Scientist: The target is an AfsR/SARP family transcriptional regulator from Actinomycetes.

Target sequence: MEEDGRLRITLLDGFEAVRGKVVVAIPGARLRSLTVRLALAGGRPVQQHVLADAIWAGDPPAGRAHALQALVSRLRRVLGSAGSVEQTAGGYRLGIDPADVDALRFERRAAAGRQCLRAGDPLGAAALLGDATALWGAWPGAEPAVS

Starting minibinder: SAKERREYLRSEFKKIAEQAEKAVKKAKEEREKKKKSKKKGKKDDNEDFIKQFEVALDMLESLRKMRMQLLLEELAEDDDDDDDDDDDDDDDDD

Structure prediction before any mutation:
């Protein structure tokens, strides 16, 4: 209904998009690739040619701009009210907070740990390292591979 | 295969994560030693600890980058043939 949650995207232990507690299904390898690229940009614009190169690496369609526009239209439909994809002057951006992308959150935690280390606070650095590594679903090896 | 690469990366991450866990444990032990030893003669042991943490952070960041690259490669190589028909229903991106 109204604000049942912001869009969150997990990348570290597999790709998943969720709104609140509900999985947002993003079908198709190219649509997922578009989503991952926009999410890794943390809400910043990504140029059209960068997106197209990433999605169709080595096998571009004849009309790259049109093909990308079709993918963006599809992504908007899939996300619905859970998220937005905005056209910018030379590309697109996903309406997402970088704190809601686990890989970017991991990067921020690691950077904070380095700052603690430089400030002479190794126990604070260790705590932030633990926080950063907890973002990975298999950390700390709690799920052994099933043989 | 994508599955084998994913499992390999997960295994490497677990190794680095265990090293990070050991570093956390050592940092806790060093704090206890500092409380017991009022005489702070040298800083070499603190410098070694700091270097070990910086190495662990660099390795974890490298693994994050490798995981992201692997994810993007898996998505590009995924041929589950789920190409939706082009949605010509309009160009909302205009």
């Amino acid at each position: 209904m109204e604000e049942d949650g912001r869009l969150r995207i997990t990348l570290l232990d597999g790709f998943e998009a969720v709104r609140g507690k509900v999985v947002v299904a993003i079908p198709g390898a190219r649509l997922r690739s578009l989503t991952v690229r926009l999410a890794l940009a943390g809400g910043r614009p990504v140029q059209q040619h960068v997106l197209a190169d990433a999605i169709w690496a080595g096998d571009p369609p004849a009309g790259r701009a049109h093909a990308l526009q079709a993918l963006v239209s599809r992504l908007r439909r899939v996300l619905g009210s859970a998220g937005s994809v905005e056209q910018t002057a030379g590309g697109y951006r996903l309406g997402i907070d970088p704190a809601d992308v686990d890989a970017l959150r991991f990067e921020r935690r690691a950077a904070a740990g380095r700052q603690c280390l430089r400030a002479g606070d190794p126990l604070g650095a260790a705590a932030l390292l633990g926080d950063a590594t907890a973002l990975w679903g298999a950390w700390p090896g709690a799920e052994p591979a099933v043989s | 295969s994508a599955k084998e690469r994913r499992e390999y990366l997960r295994s490497e991450f677990k190794k680095i994560a265990e090293q990070a866990e050991k570093a956390v444990k050592k940092a806790k032990e060093e704090r206890e030693k500092k409380k017991k030893s009022k005489k702070k003669g040298k800083k070499d042991d603190n410098e070694d600890f700091i270097k070990q943490f910086e190495v662990a952070l660099d390795m974890l960041e490298s693994l994050r980058k490798m995981r992201m690259q692997l994810l993007l490669e898996e998505l590009a190589e995924d041929d589950d043939d789920d190409d939706d028909d082009d949605d010509d229903d309009d160009d909302d991106d205009d």

All structures and outcomes here are computed predictions, not laboratory measurements.

What does R67F do in the first trial?

Colleague: It ranks worse, so the starting design remains the parent sequence. The binder's Arg67 lies against the target's Leu12 and Trp136 and hydrogen bonds to the Leu12 backbone. Phenylalanine cannot donate that bond, which may be the problem, but the prediction cannot place the mutant reliably.

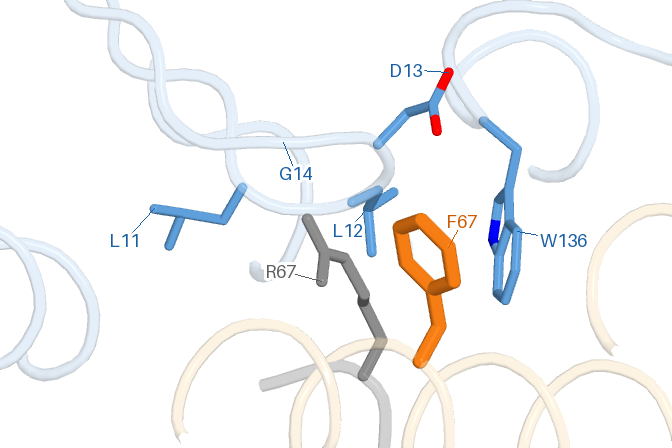
R67F near the target's Leu12 and Trp136, with the old side chain gray, the new one orange and target residues blue. In every panel, a dashed line is a polar contact in that particular model; the description keeps to bonds found in a majority of the models.

Scientist: How about R64Y, on the same helix?

Colleague: That is predicted to bind far more tightly, and it becomes the parent sequence. Arg64, in the binder's second helix, rests on the target's Phe106 and Glu107. Tyrosine keeps both, extends to Leu12, Ala103 and Trp136, and hydrogen bonds to Glu107. This largely nonpolar pocket probably prefers an uncharged, hydrophobic side chain. The gain comes even though the binder's Asp82 lets go of the target's Gly28 and Ala29.

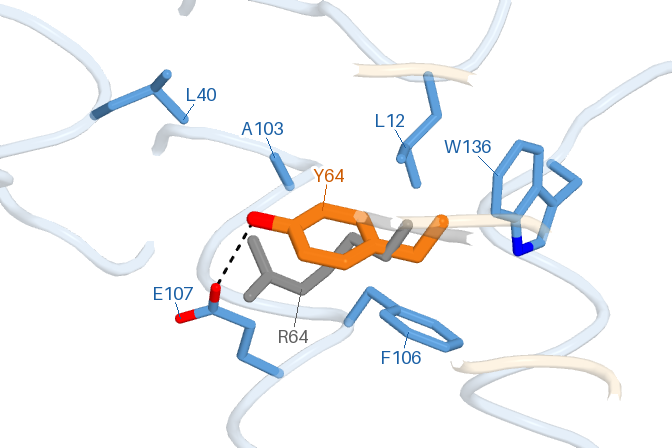
R64Y among the target's Leu12, Ala103, Phe106, Glu107 and Trp136.

Scientist: And D86W, out in the acidic tail?

Colleague: It ranks about the same and is not kept. Asp86 forms a salt bridge with the target's Arg74, whereas tryptophan only grazes the target's Ala67. Elsewhere, the binder's Arg31 gains the target's Ala126 and its Leu57 loses Ala110. That salt bridge appears to contribute little.

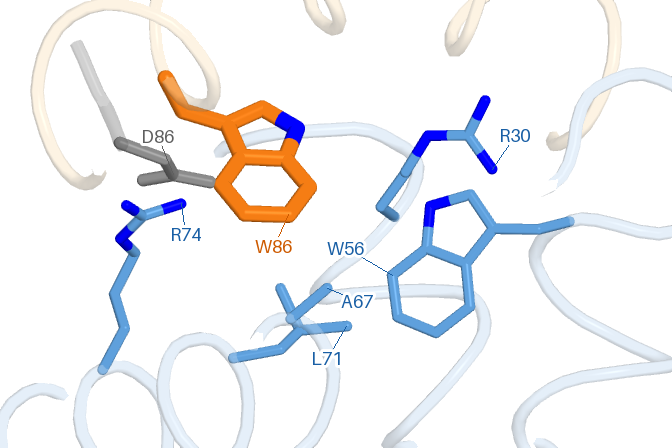
D86W near the target's Ala67 and Arg74, with the old binder laid onto the new pose.

Scientist: What happens with K14F in the first helix?

Colleague: It comes out behind in the prediction, and the parent sequence stands. Lys14 just brushes the target's Gly141. Phenylalanine settles against the target's Trp136, but the binder's pose shifts. The new aromatic contact may come at the expense of the fit elsewhere.

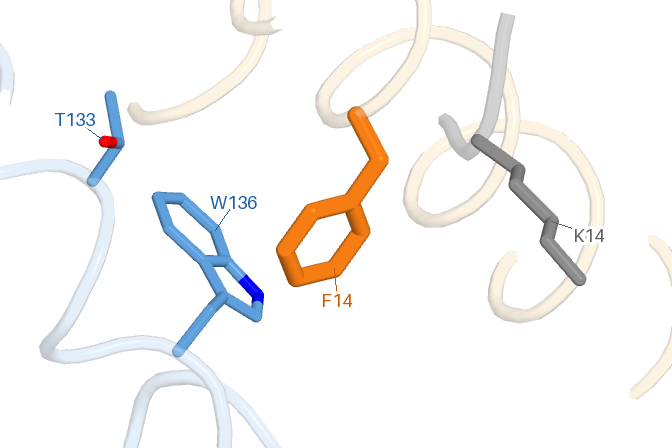
K14F near the target's Thr133 and Trp136, with the old binder laid onto the new pose.

Scientist: How does L57F fare?

Colleague: It is expected to enhance affinity and is carried forward. Leu57, in the second helix, touches the target's Ala110, Arg114 and Leu129. Phenylalanine retains these, adds Gly113 and Leu117, and makes a backbone hydrogen bond with Arg114. Alanine and glycine leave room on a helix surface, and the broad ring probably fills it better. The binder's Arg31 also meets the target's Ala126.

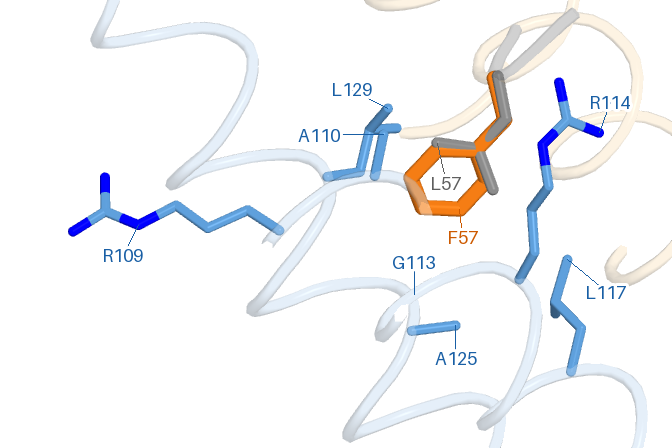
L57F with the target's Ala110, Gly113, Arg114, Leu117 and Leu129.

Scientist: What about L75N, near the end of that helix?

Colleague: The ranking is essentially unchanged, and so is the parent sequence. Leu75 covers the target's Arg32, Ser33 and Val36, while asparagine leans on Ala29. The binder also loses contact from Arg31 to the target's Ala126 and from Met68 to Leu11. This partly polar edge seems not to need a hydrophobic residue.

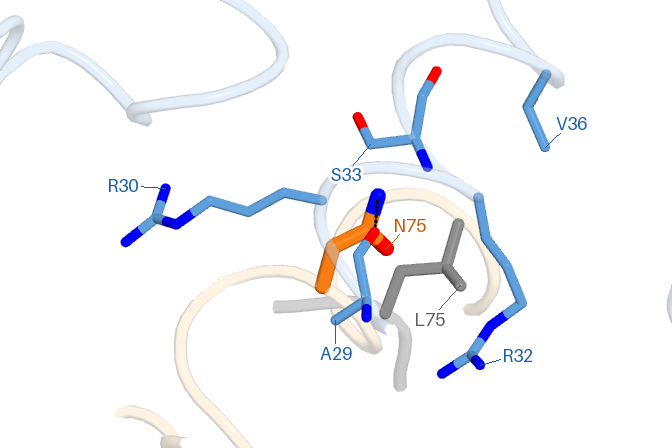
L75N beside the target's Ala29, Arg32, Ser33 and Val36.

Scientist: Where does Y64L+L71V land?

Colleague: About level with the parent sequence, which stays. Leu64 holds on to the target's Ala103, Phe106 and Glu107 but gives up Leu12, Trp136 and the hydrogen bond. Leu71 sits against the target's Leu11 and Val36, and valine hardly reaches Leu11. New contacts may compensate: the binder's Val24, Phe57 and Leu60 pick up the target's Thr133, Ala125 and Leu129, respectively. Tyrosine's ring and hydroxyl therefore look dispensable, at least in this combination.

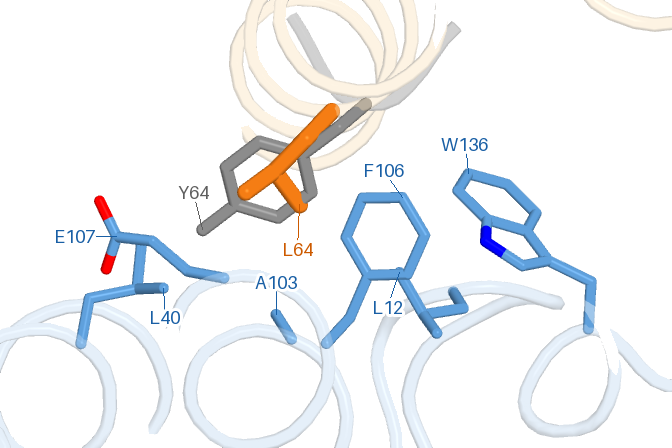
Y64L with the target's Leu12, Ala103, Phe106, Glu107 and Trp136.

Scientist: And the combination L60W+L71T?

Colleague: It ranks far worse and is dropped. In the parent sequence, Leu60 nestles against the target's Phe106 and Trp139, and Leu71 against Leu11 and Val36. The mutant's placement is too uncertain to give new contacts. Tryptophan could be too bulky, or threonine too polar and too poor a helix former, but this trial cannot separate them.

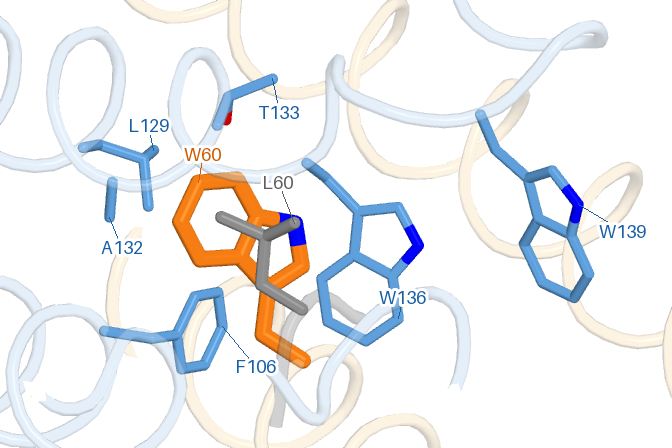
L60W near the target's Phe106, Leu129, Trp136 and Trp139.

Scientist: What comes of F53Y+E61D?

Colleague: Predicted binding hardly moves, so neither is kept. Both sit in the second helix. Tyr53 lies on the target's Leu117, Ala125, Ala126 and Leu129, just as phenylalanine does. Glu61 only skims the target's Phe106, Ala110 and Arg114, and the shorter aspartate still skims Phe106 and Arg114. Little changes at the interface.

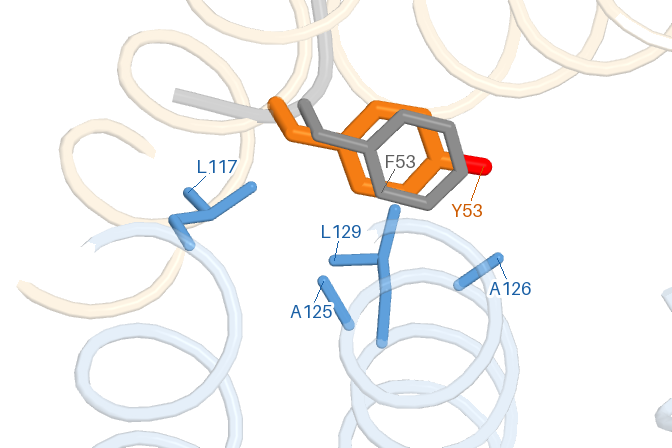
F53Y against the target's Leu117, Ala125, Ala126 and Leu129.

Scientist: What does F57I give?

Colleague: It is expected to reduce affinity sharply, so Phe57 stays. Isoleucine keeps the target's Ala110 and Arg114 but loses Gly113, Leu117, Leu129 and the backbone hydrogen bond. The pose shifts, and the binder's Arg31 leaves the target's Ala126. Leucine, phenylalanine and isoleucine are all hydrophobic, so shape is the likely difference. Isoleucine branches close to the backbone and probably cannot spread across this site.

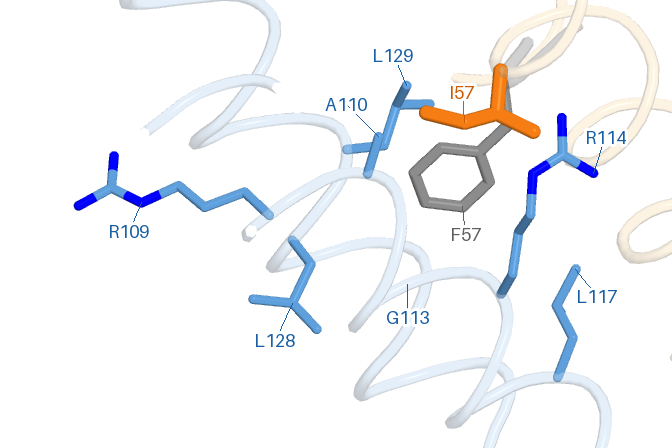
F57I with the target's Ala110, Gly113, Arg114, Leu117 and Leu129.

Scientist: And F53Y by itself?

Colleague: It ties with the parent sequence and is set aside. Either ring covers the target's Leu117, Ala125, Ala126 and Leu129. The hydroxyl seems to be accommodated without adding anything useful.

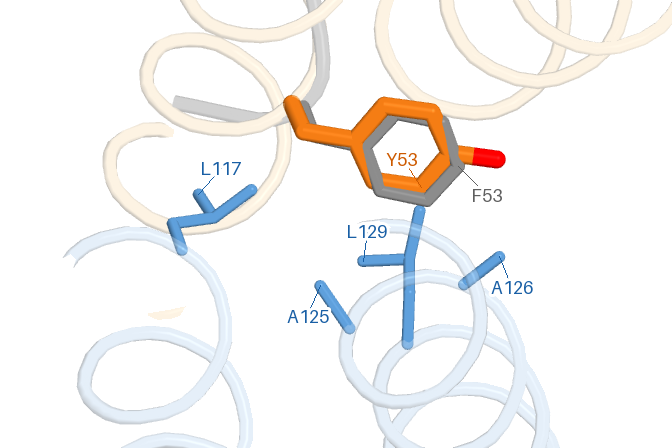
F53Y near the target's Leu117, Ala125, Ala126 and Leu129.

Scientist: How does D79F+D91Y do in the tail?

Colleague: It comes out about even in the prediction, and the parent sequence is retained. Asp79 and Asp91 make only glancing contact with the target's Ala29 and Arg74, respectively. Phe79 lies on the target's Ala29, Arg30, Ser33 and Ile55, and Tyr91 on Ala70. The binder's Glu61 and Met68 gain the target's Ala110 and Leu12, while its Arg67 loses a hydrogen bond to the Leu11 backbone. The added packing brings no net benefit, perhaps because ordering a flexible tail has a cost.

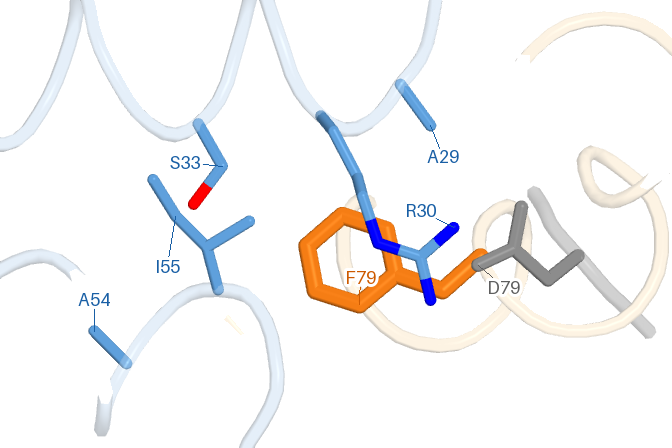
D79F beside the target's Ala29, Arg30, Ser33 and Ile55.

Scientist: What is the outcome for N46D+F53L?

Colleague: The pair ranks better and forms the new parent sequence. Position 46, early in the second helix, has no lasting contact with the target as either residue. Leu53 keeps the target's Leu117 and Ala126, trading Ala125 and Leu129 for Pro122. Around it, the binder's Phe49, Ile50 and Phe57 gain the target's Leu123, Pro122 and Ala125, respectively. A smaller side chain may let its neighbors settle closer, and aspartate may stabilize the start of the helix. Neither mutation can be credited alone.

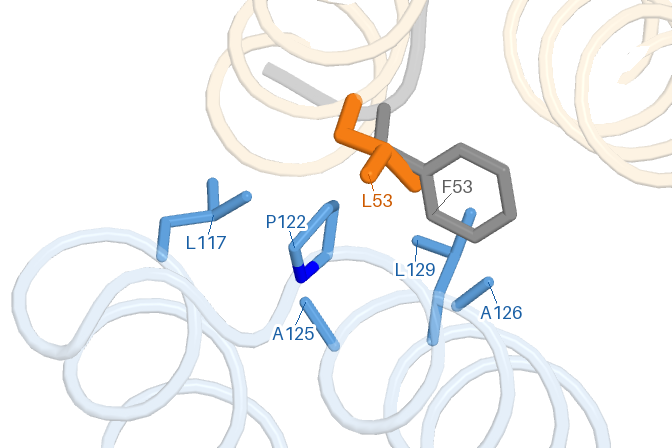
F53L with the target's Leu117, Pro122, Ala125, Ala126 and Leu129.

Scientist: What about L60K+M68I?

Colleague: That is predicted to bind much more weakly and is discarded. Leu60 lies among the target's Phe106, Leu129 and Trp139, whereas lysine touches Phe106 and Thr133. Met68 rests on the target's Leu11, but isoleucine only brushes Leu11, Leu40 and Ala103. The binder's first helix loosens too, with Phe13, Lys14 and Val24 losing the target's Pro140, Gly141 and Leu129. A charge in a hydrophobic site is a plausible cause, though the change at 68 may share the blame.

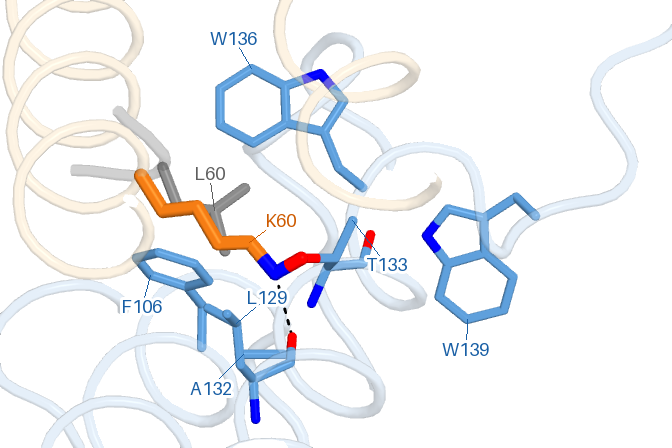
L60K among the target's Phe106, Leu129, Thr133 and Trp139.

Scientist: Does E21Q in the first helix make a difference?

Colleague: No appreciable one in the ranking, so Glu21 stays. Glutamate and glutamine both lie against the target's Trp139. They are similar in shape, and the contact apparently does not depend on the charge.

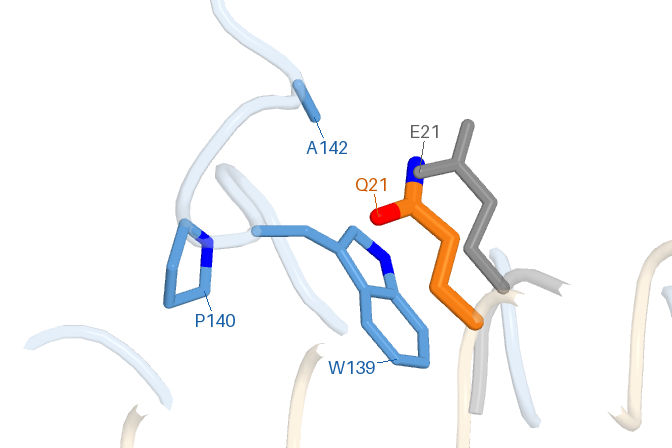
E21Q next to the target's Trp139, Pro140 and Ala142.

Scientist: And K28F+L72F, one on each helix?

Colleague: Together they come out ahead in the prediction, and both join the parent sequence. Lys28 has no stable partner on the target, while Phe28 reaches Ala126. Leu72 touches the target's Arg37, and Phe72 adds Val36. The binder's Leu53 gains the target's Ala125, though its Lys14, Arg31 and Met68 lose Gly141, Ala126 and Leu11. The rings probably cover more nonpolar surface at opposite ends of the interface, but their separate contributions are unknown.

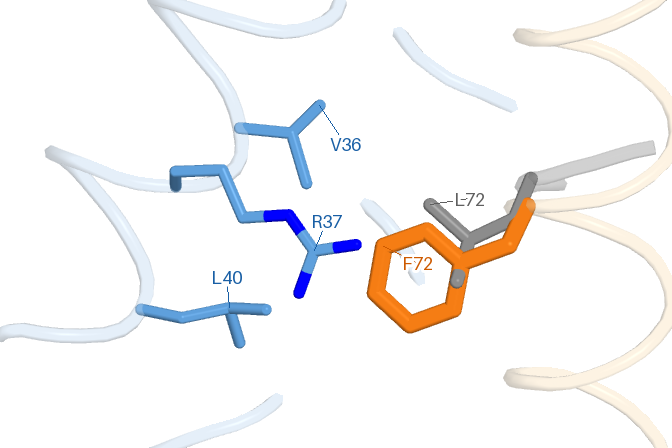
L72F beside the target's Val36, Arg37 and Leu40.

Scientist: What does E21Q do on this parent sequence?

Colleague: It again ranks about the same and is left out. Glutamine rests on the target's Trp139 as glutamate does, so the charge still seems unimportant.

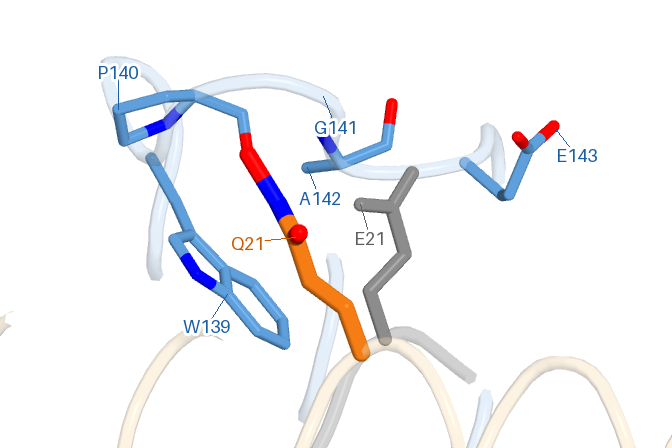
E21Q near the target's Trp139, Pro140, Gly141, Ala142 and Glu143.

Scientist: How about L75N+D78Q, where the second helix meets the tail?

Colleague: Expected affinity is much the same, and the pair is not adopted. Leu75 touches the target's Arg32 and Val36, while asparagine touches Arg32 and Ser33 and hydrogen bonds to Arg32. Asp78 lies against the target's Ala29 and Arg32, with a salt bridge to the latter, but glutamine merely grazes Ala29. The binder's Arg67 and Leu71 gain the target's Gly14 and Val36, and its Ala20 loses Trp139. The new hydrogen bond may offset the lost salt bridge, or this edge may simply matter little.

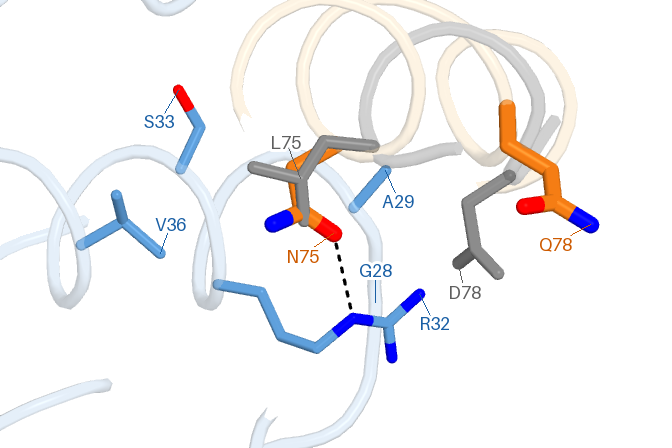
L75N+D78Q near the target's Ala29, Arg32, Ser33 and Val36.

Scientist: Which design is best overall?

Colleague: The one carrying K28F+N46D+F53L+L57F+R64Y+L72F. It ranks far better than the starting design, and its interface is predicted with confidence.

Final sequence: SAKERREYLRSEFKKIAEQAEKAVKKAFEEREKKKKSKKKGKKDDDEDFIKQLEVAFDMLESLYKMRMQLLFEELAEDDDDDDDDDDDDDDDDD

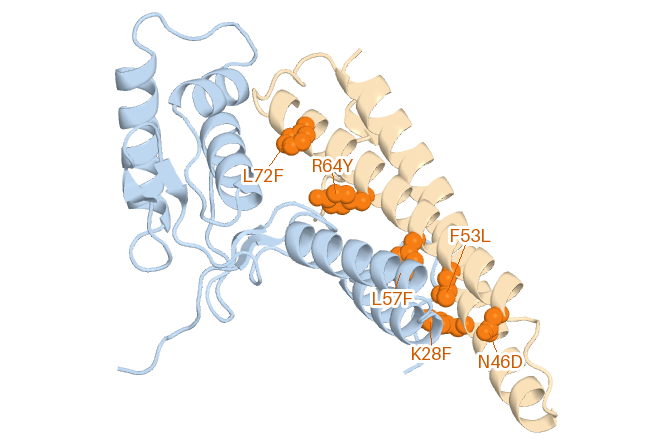
The final complex, with the target pale blue, the binder pale orange and side chains that differ from the start as orange spheres.

Scientist: So what does this target want from a binder?

Colleague: The predictions favor a hydrophobic face along the binder's second helix. Position 57 does best with phenylalanine, spanning the target's Ala110, Gly113, Arg114, Leu117 and Leu129. Position 64 favors tyrosine over arginine in the pocket by the target's Ala103 and Phe106, with leucine tolerated in one combination. Between them, Leu60 is worth keeping against the target's Phe106, Leu129 and Trp139. So is Arg67, which hydrogen bonds to the backbone of the target's Leu11 and Leu12.

Toward the ends, the predictions favor Leu53 together with Asp46, and phenylalanines at 28 and 72, each supported only as a pair. The binder's first helix adds packing around the target's Trp136, Trp139 and Pro140, and its Asp58 and Glu61 form salt bridges with the target's Arg114, though their value is not established.

The predictions argue against isoleucine at 57 and phenylalanine at 14 or 67. Tryptophan or lysine at 60 also looks risky, although each appears only alongside another mutation. Positions 21 and 75 tolerate the neutral polar residues tried, and aromatic residues in the acidic tail bring no predicted gain.